Scientist: An arginine on a strand of our target, a bacterial nuclear transport factor 2 family protein, meets both acidic and aromatic side chains of a 65-residue minibinder.

The target is: MIINLSSQRWPAALAAILLACAPAVAEQEPDPEITATVERFHAALNKGDAAAAMALLAPDARILESGHTETRAEYEKGHLSADIEFAQAVPGKREDVSTRQEGSVAWSTSTSRTTGNFKGRAIDSAGTELMVLSKTADGWRIRAIHWSSRSLLKK

The starting binder is: NELLDAKIEEIEEMGLSIKEAASRLYDFYKEHVNKGDDDSELFFYMQVYLGMSPSQVDYFFKKKQ

Folding the sequences together gives this model.
């Protein structure tokens, strides 16, 4: 058996294949339905539509905030209504929206600024949001939300 | 508010969860600061020192009542 080591200096065809097939891990242009799903969640909060908000959460969704985590059922039980009440009383503005997709998984990040009055309390809050989404047979669903915020009011 | 400042320092030394810290701060406020229905200062302290969002603080207040 003759091992043709002269062929180990692989021909230009292999190099050409690598260049032609240099598979970028191509940054997928995000499915616009990802951003639309995030927007529908926030629109549901703004309208006070608890059912619409919950419909966009996956069955196993987790809500993370301030060192605490909630299941979908726990969020629905009480935290959701507080988010709705606040959103309706002190509408915020989401900015710096960035959406990325890798196959059937996506993540969306944004910042917000919320200024106004809530039940007699001055509000000036800076927030951040991370949502992780997955594509299901019925469309995109939110699987995780992480929120953080801090008050910009001076002591 | 010197009373709340001192209480926050005490709470921070204890290494509590946010929920436990909020509960202690709330109870201390109601017992020792007690401004009737005016909870704006407590609301501010929970945001600033416990990192709670306004809706989280409001939800916590509803649960305490």
């Amino acid at each position: 058996m003759i091992i043709n080591l002269s062929s180990q200096r692989w021909p230009a065809a292999l190099a050409a294949i690598l260049l032609a097939c240099a598979p970028a891990v191509a940054e997928q242009e995000p499915d616009p339905e990802i951003t639309a799903t995030v927007e529908r969640f926030h629109a549901a909060l703004n309208k006070g539509d608890a059912a619409a908000a919950m419909a966009l959460l996956a069955p196993d969704a987790r809500i993370l905030e301030s060192g605490h985590t909630e299941t979908r059922a726990e969020y629905e039980k009480g935290h959701l209504s507080a988010d709705i009440e606040f959103a309706q009383a002190v509408p915020g503005k989401r900015e710096d929206v960035s959406t990325r997709q890798e196959g059937s998984v996506a993540w969306s990040t944004s910042t917000s600024r919320t200024t106004g009055n809530f039940k007699g309390r001055a509000i000036d809050s800076a927030g951040t949001e991370l949502m992780v989404l997955s594509k299901t047979a019925d469309g995109w669903r939110i699987r995780a939300i992480h929120w953080s915020s801090r008050s910009l009011l001076k002591k | 508010n010197e009373l709340l400042d001192a209480k926050i320092e005490e709470i921070e030394e204890m290494g509590l969860s946010i929920k436990e810290a909020a509960s202690r701060l709330y109870d201390f406020y109601k017992e020792h600061v007690n401004k009737g229905d005016d909870d704006s200062e407590l609301f501010f302290y929970m945001q600033v020192y416990l990192g709670m969002s306004p809706s989280q603080v409001d939800y916590f207040f509803k649960k305490k009542q």

Colleague: Every structure and outcome here is computed rather than measured, with binding predicted from the modelled interface. Each candidate mutates the template, meaning the best binder so far.

Scientist: Does D58Y/F61Q compromise binding relative to the start?

Colleague: Yes, severely, the prediction says. On binder helix 4, D58 forms salt bridges with target K119 and R121, and F61 leans on R121. The candidate has no reliable pose, so blaming the lost charge pairing is an inference.

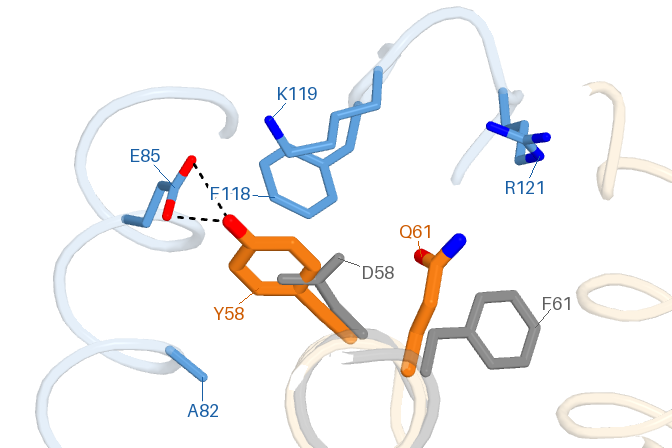
D58Y/F61Q near target F118, K119 and R121, with old side chains gray, new ones orange and target residues blue. Only one of the repeated predictions is pictured each time, with dashes for its possible hydrogen bonds; the text counts only contacts that most of the models share.

Scientist: Describe the change in predicted affinity from S40T/F44L/S53D/F61N.

Colleague: Predicted affinity falls sharply, and the binder's placement becomes uncertain. Binder F44 ordinarily covers target L153 through K155, while loop residue S53 hydrogen-bonds to target E65. An aspartate there might repel E65.

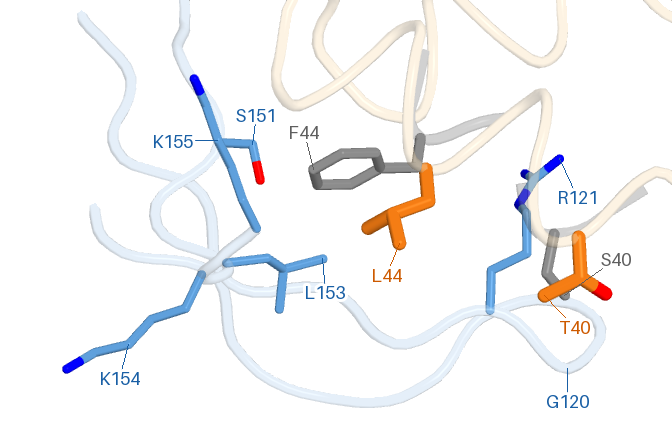
F44L and S40T near target R121, L153 and K155.

Scientist: Quick question: does D39R/F43Y make it bind better?

Colleague: No, predicted binding is far worse, with no settled pose. On helix 3, binder D39 pairs with target R121, and F43 rests against target R121 and I123. Reversing the charge plausibly turns attraction into repulsion.

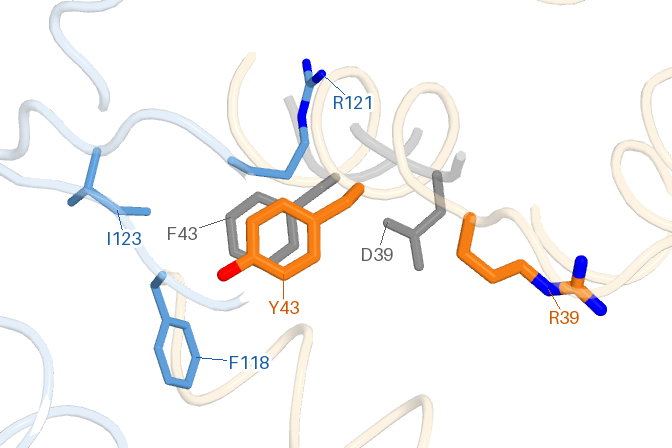
D39R/F43Y beside target F118, R121 and I123.

Scientist: Is D39H/F43D/Q56S/D58I an upgrade over the template?

Colleague: No, it's a large predicted downgrade. It replaces the aspartates that pair with target R121 and removes a neighbouring ring. That may be the cost, but the new contacts can't be trusted.

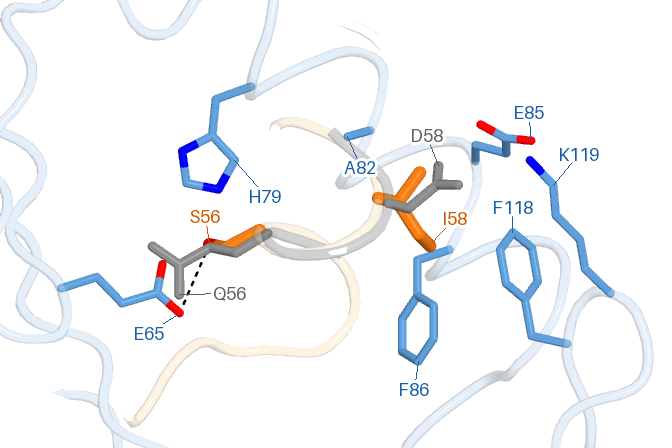
D58I and Q56S near target E65, F118 and K119.

Scientist: How does D5L/I18V/Y45W/Q47N stack up against the template?

Colleague: Far behind in predicted binding. D5, on binder helix 1, pairs with target K155, which leucine cannot do, and asparagine shortens the Q47 side chain that reaches target S151. Without a dependable pose, the cause stays open.

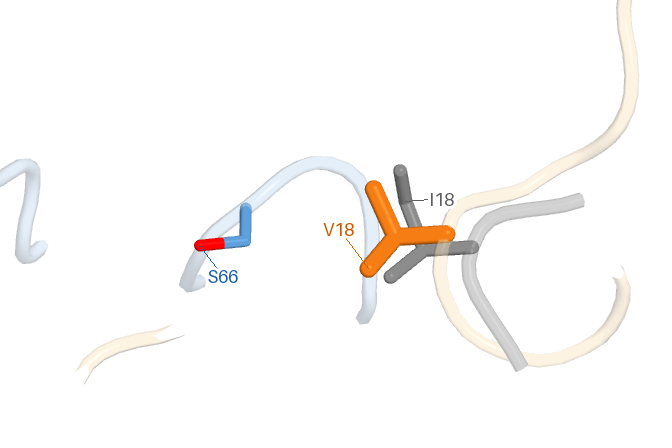
I18V beside target S66.

Scientist: Does D39I/F43N/D58E/F61I make the binder stickier?

Colleague: No, it's modelled as much less sticky, with no clear placement. All these positions touch target R121 in the template, and keeping an acid at 58 doesn't rescue the combination.

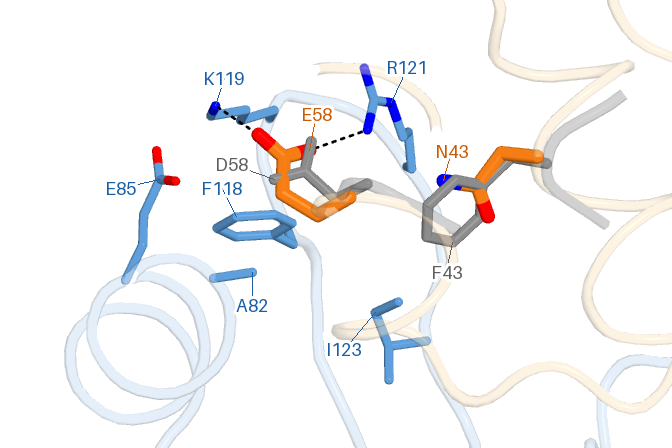
D58E and F43N near target K119, R121 and I123.

Scientist: Does I18T/K19L compromise binding?

Colleague: No, it's a predicted improvement and becomes the template. On binder helix 2, I18 only grazes target S66, whereas threonine nestles against it and hydrogen-bonds to its backbone. K19 has no stable partner, but leucine lies against target H68. Either gain could explain the result. Elsewhere, binder V48 picks up target K155 as F44 leaves it, and Q47 leaves target S151.

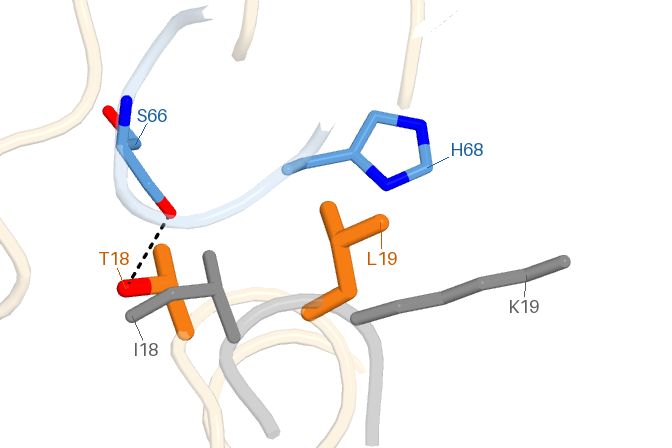
I18T/K19L beside target S66 and H68.

Scientist: What happens to predicted affinity with M14E/S40T/V48K/Q56T?

Colleague: Predicted affinity rises, so these mutations join the template. Binder Q56 touches target E65 and hydrogen-bonds to S66; the shorter threonine instead hydrogen-bonds to target E65 and H79. That may help, though it isn't isolated. E14 and K48 have no lasting contacts, and T40 just brushes target R121. Binder D5 and F44 now engage target K155, and Q47 returns to target S151, while F44 leaves target K154.

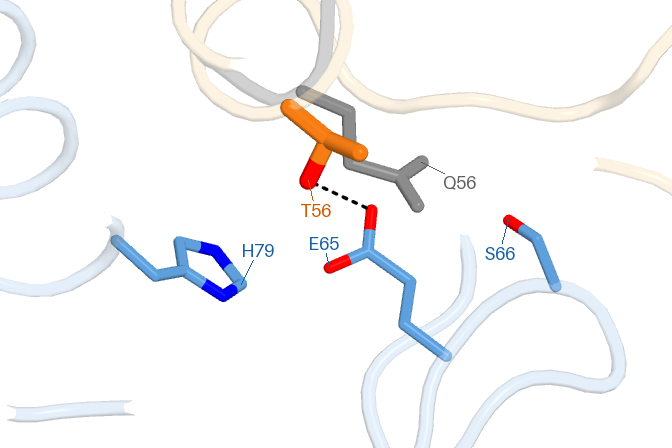
Q56T among target E65, S66 and H79.

Scientist: Does D5Q/S55Y make it bind better?

Colleague: No, it's expected to bind far worse, and no convincing pose emerges. S55, on binder helix 4, hydrogen-bonds to target D83 and sits against F86, where tyrosine may not fit. D5Q also removes the charge facing target K155.

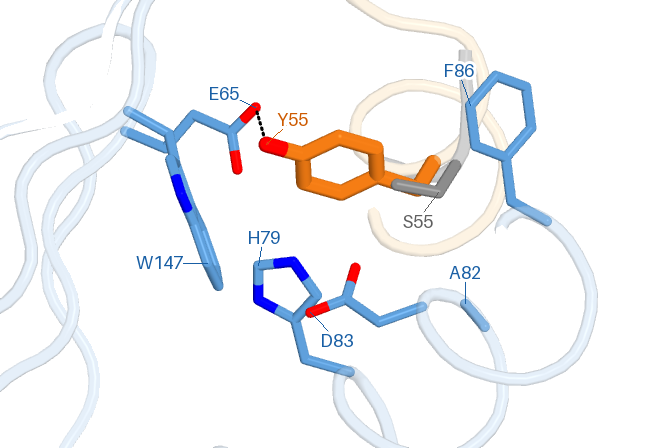
S55Y near target A82, D83 and F86.

Scientist: Is G51Q/M52N/T56K/K62Y an upgrade?

Colleague: No, a steep computed downgrade. In the template, G51's loop backbone bonds to target S66, T56 to target E65 and H79, and K62 pairs with target E85. Any of these could suffer, but the candidate's position is too uncertain to say.

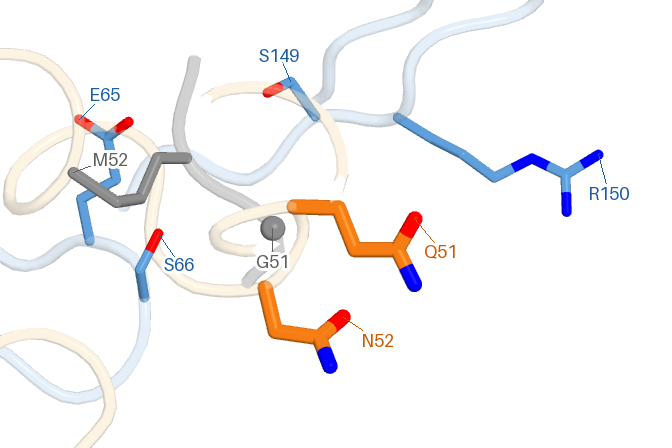
G51Q and M52N, laid onto the template's pose, near target E65, S66 and S149.

Scientist: How does F43D/F44Y compare with the template?

Colleague: Far behind, as predicted binding goes. Binder D43 gains a salt bridge to target R121 but gives up I123, and binder D39 loses its own bridge. Y44 keeps target K155 but not L153. Charge seems a poor substitute for hydrophobic packing here.

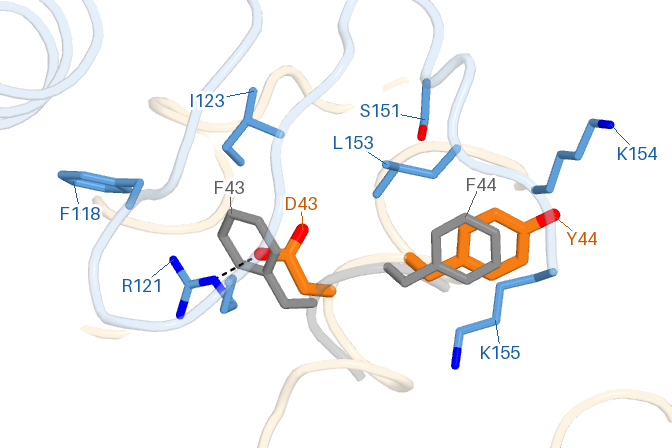
F43D/F44Y near target R121, I123, L153 and K155.

Scientist: Does F43Y/Y49L make it stickier?

Colleague: No, less sticky in the prediction. Y43 preserves the ring's contacts with target R121 and I123. Leucine at 49 lacks the hydroxyl that bonds to target K155, and binder D5's bridge goes too, so the loss probably lies there.

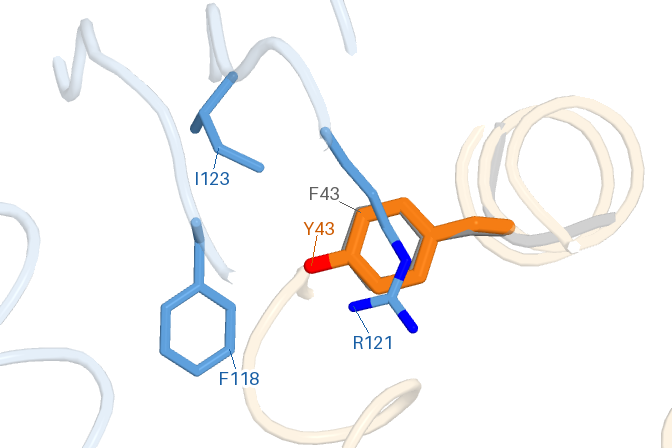
F43Y beside target F118, R121 and I123.

Scientist: Does F43Q/Y45M/S53V/D58E compromise binding?

Colleague: Yes, predicted binding suffers badly. Valine lacks the hydroxyl that binder S53 offers target E65, and glutamine removes the ring facing target I123. Both are only suspects, since no credible pose results.

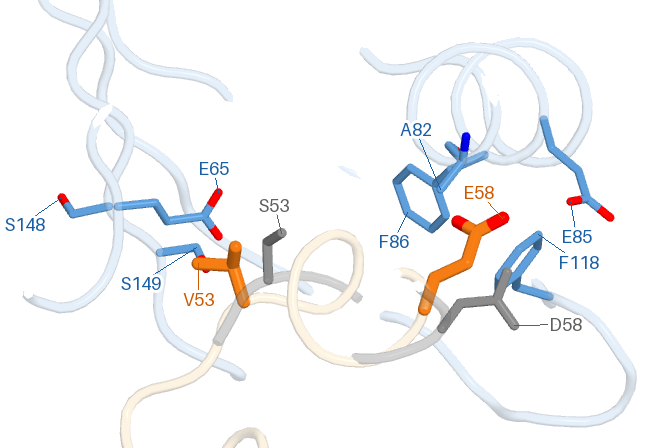
S53V and D58E, laid onto the template's pose, near target E65, E85 and F118.

Scientist: Describe the effect of L19W/G51T/D58Q/Y59R on predicted affinity.

Colleague: Predicted affinity drops steeply. W19 loses target H68, and Q58 trades salt bridges with target K119 and R121 for a hydrogen bond to R121. T51 keeps the backbone bond to target S66. R59 leaves target G78 and pairs with E70, apparently without making up the difference.

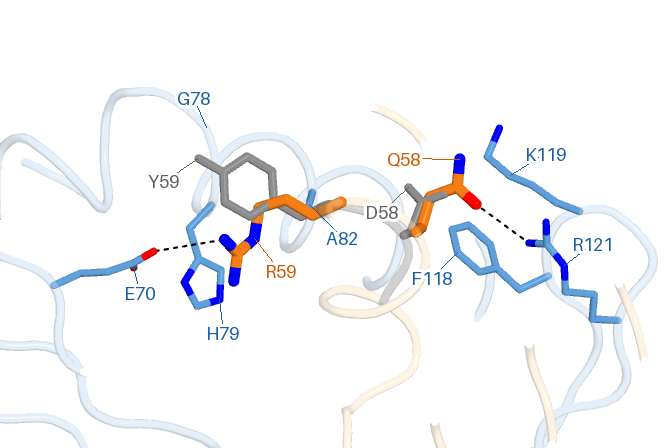
D58Q and Y59R near target E70, H79, K119 and R121.

Scientist: Does D5Y/F43M/Y49E/G51Q improve binding?

Colleague: No, modelled binding is much worse. Binder positions 5 and 49 both release target K155, M43 touches target R121 but misses I123, and binder D39 loses its bridge. Q51 retains the backbone bond, so the other losses look likelier causes.

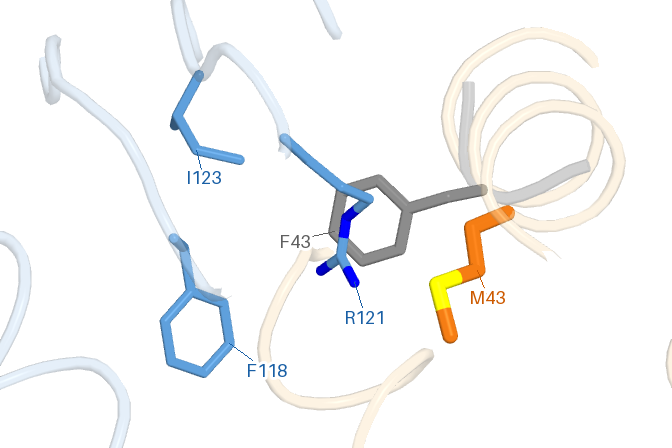
F43M beside target F118, R121 and I123.

Scientist: Is D5V/S55W an upgrade?

Colleague: No, it's a major predicted downgrade, with the pose unresolved. Tryptophan may crowd the spot by target D83 and F86, while valine cannot pair with target K155.

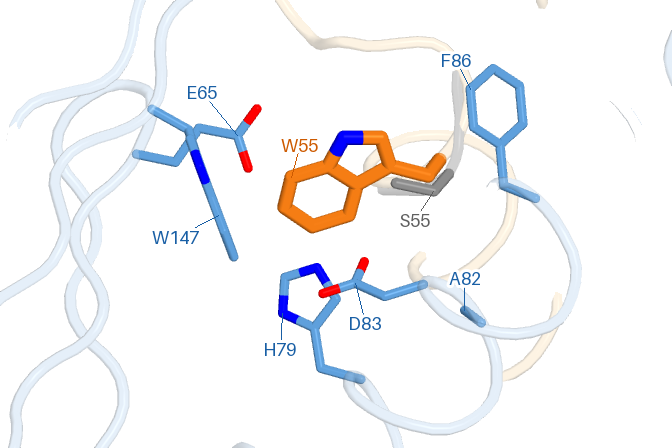
S55W near target A82, D83 and F86.

Scientist: How does L19H/Y45D/Q47N/K62R stack up?

Colleague: It's predicted to trail far behind. H19 still meets target H68, D45 gains a bridge to target K155, and R62 keeps target E85 while adding S81 and A82. However, N47 scarcely reaches target S151, binder Y49 loses target K155, and binder Y59 leaves target A82. These mixed changes don't explain so large a drop.

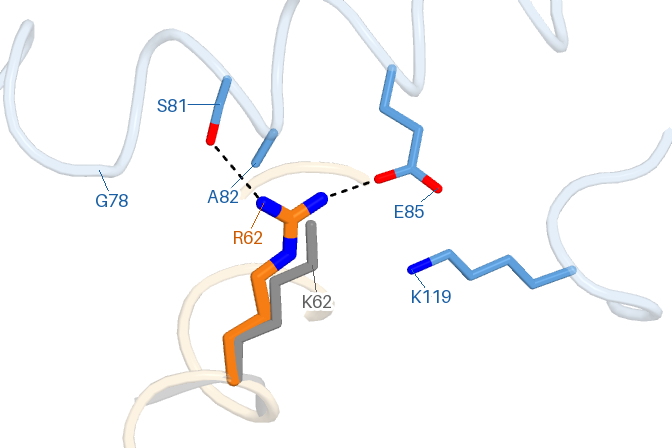
K62R near target S81, A82, E85 and K119.

Scientist: Does D5A/S55T make it stickier?

Colleague: No, it's computed to be far less sticky. A5 loses target K155, and T55 touches target A82 instead of D83 and F86. Even an extra methyl may be too much, though every S55 mutation comes with a D5 mutation, so their effects can't be separated.

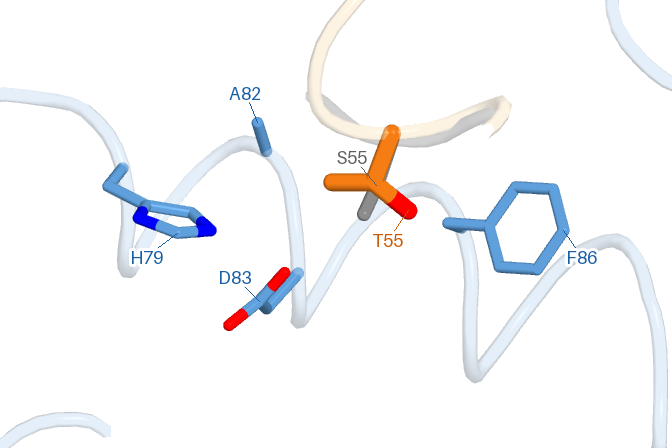
S55T near target A82, D83 and F86.

Scientist: Which design is best overall?

Colleague: The one carrying M14E/I18T/K19L/S40T/V48K/Q56T. Its predicted binding is far better than the start's, and its interface is modelled with confidence.

Its sequence is: NELLDAKIEEIEEEGLSTLEAASRLYDFYKEHVNKGDDDTELFFYMQKYLGMSPSTVDYFFKKKQ

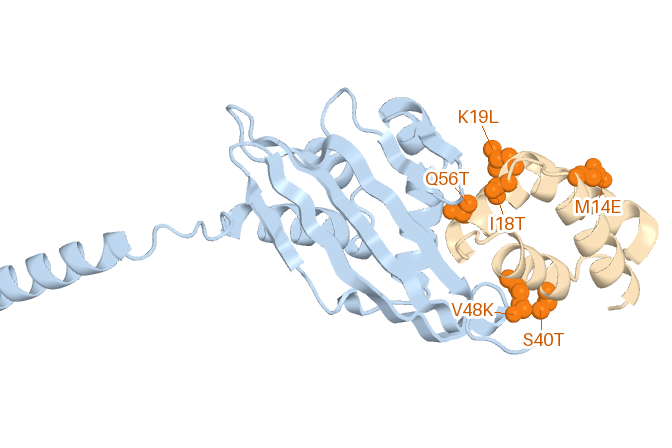
The final complex, with the target pale blue, the binder pale orange and side chains that differ from the start as orange spheres.

Scientist: So what does this target want from a binder?

Colleague: The predictions favor aspartates at binder 39 and 58 around target R121, with an aromatic ring at 43 that also reaches target I123. At the target's tail, they favor binder F44 over L153, and binder D5 and Y49 facing K155.

Small hydroxyl side chains suit the polar patch: binder T18 at target S66, S53 at target E65, T56 at target E65 and H79, and S55 at target D83. Binder L19, P54 and Y59 supply packing against target H68, F86 and H79 respectively, and binder K62 complements target E85.

The predictions argue against removing those acids, replacing the ring at 43 with a non-aromatic side chain, or enlarging 55. A new salt bridge doesn't rescue candidates that lose established contacts. Since mutations always come in groups, each single-position preference remains an inference.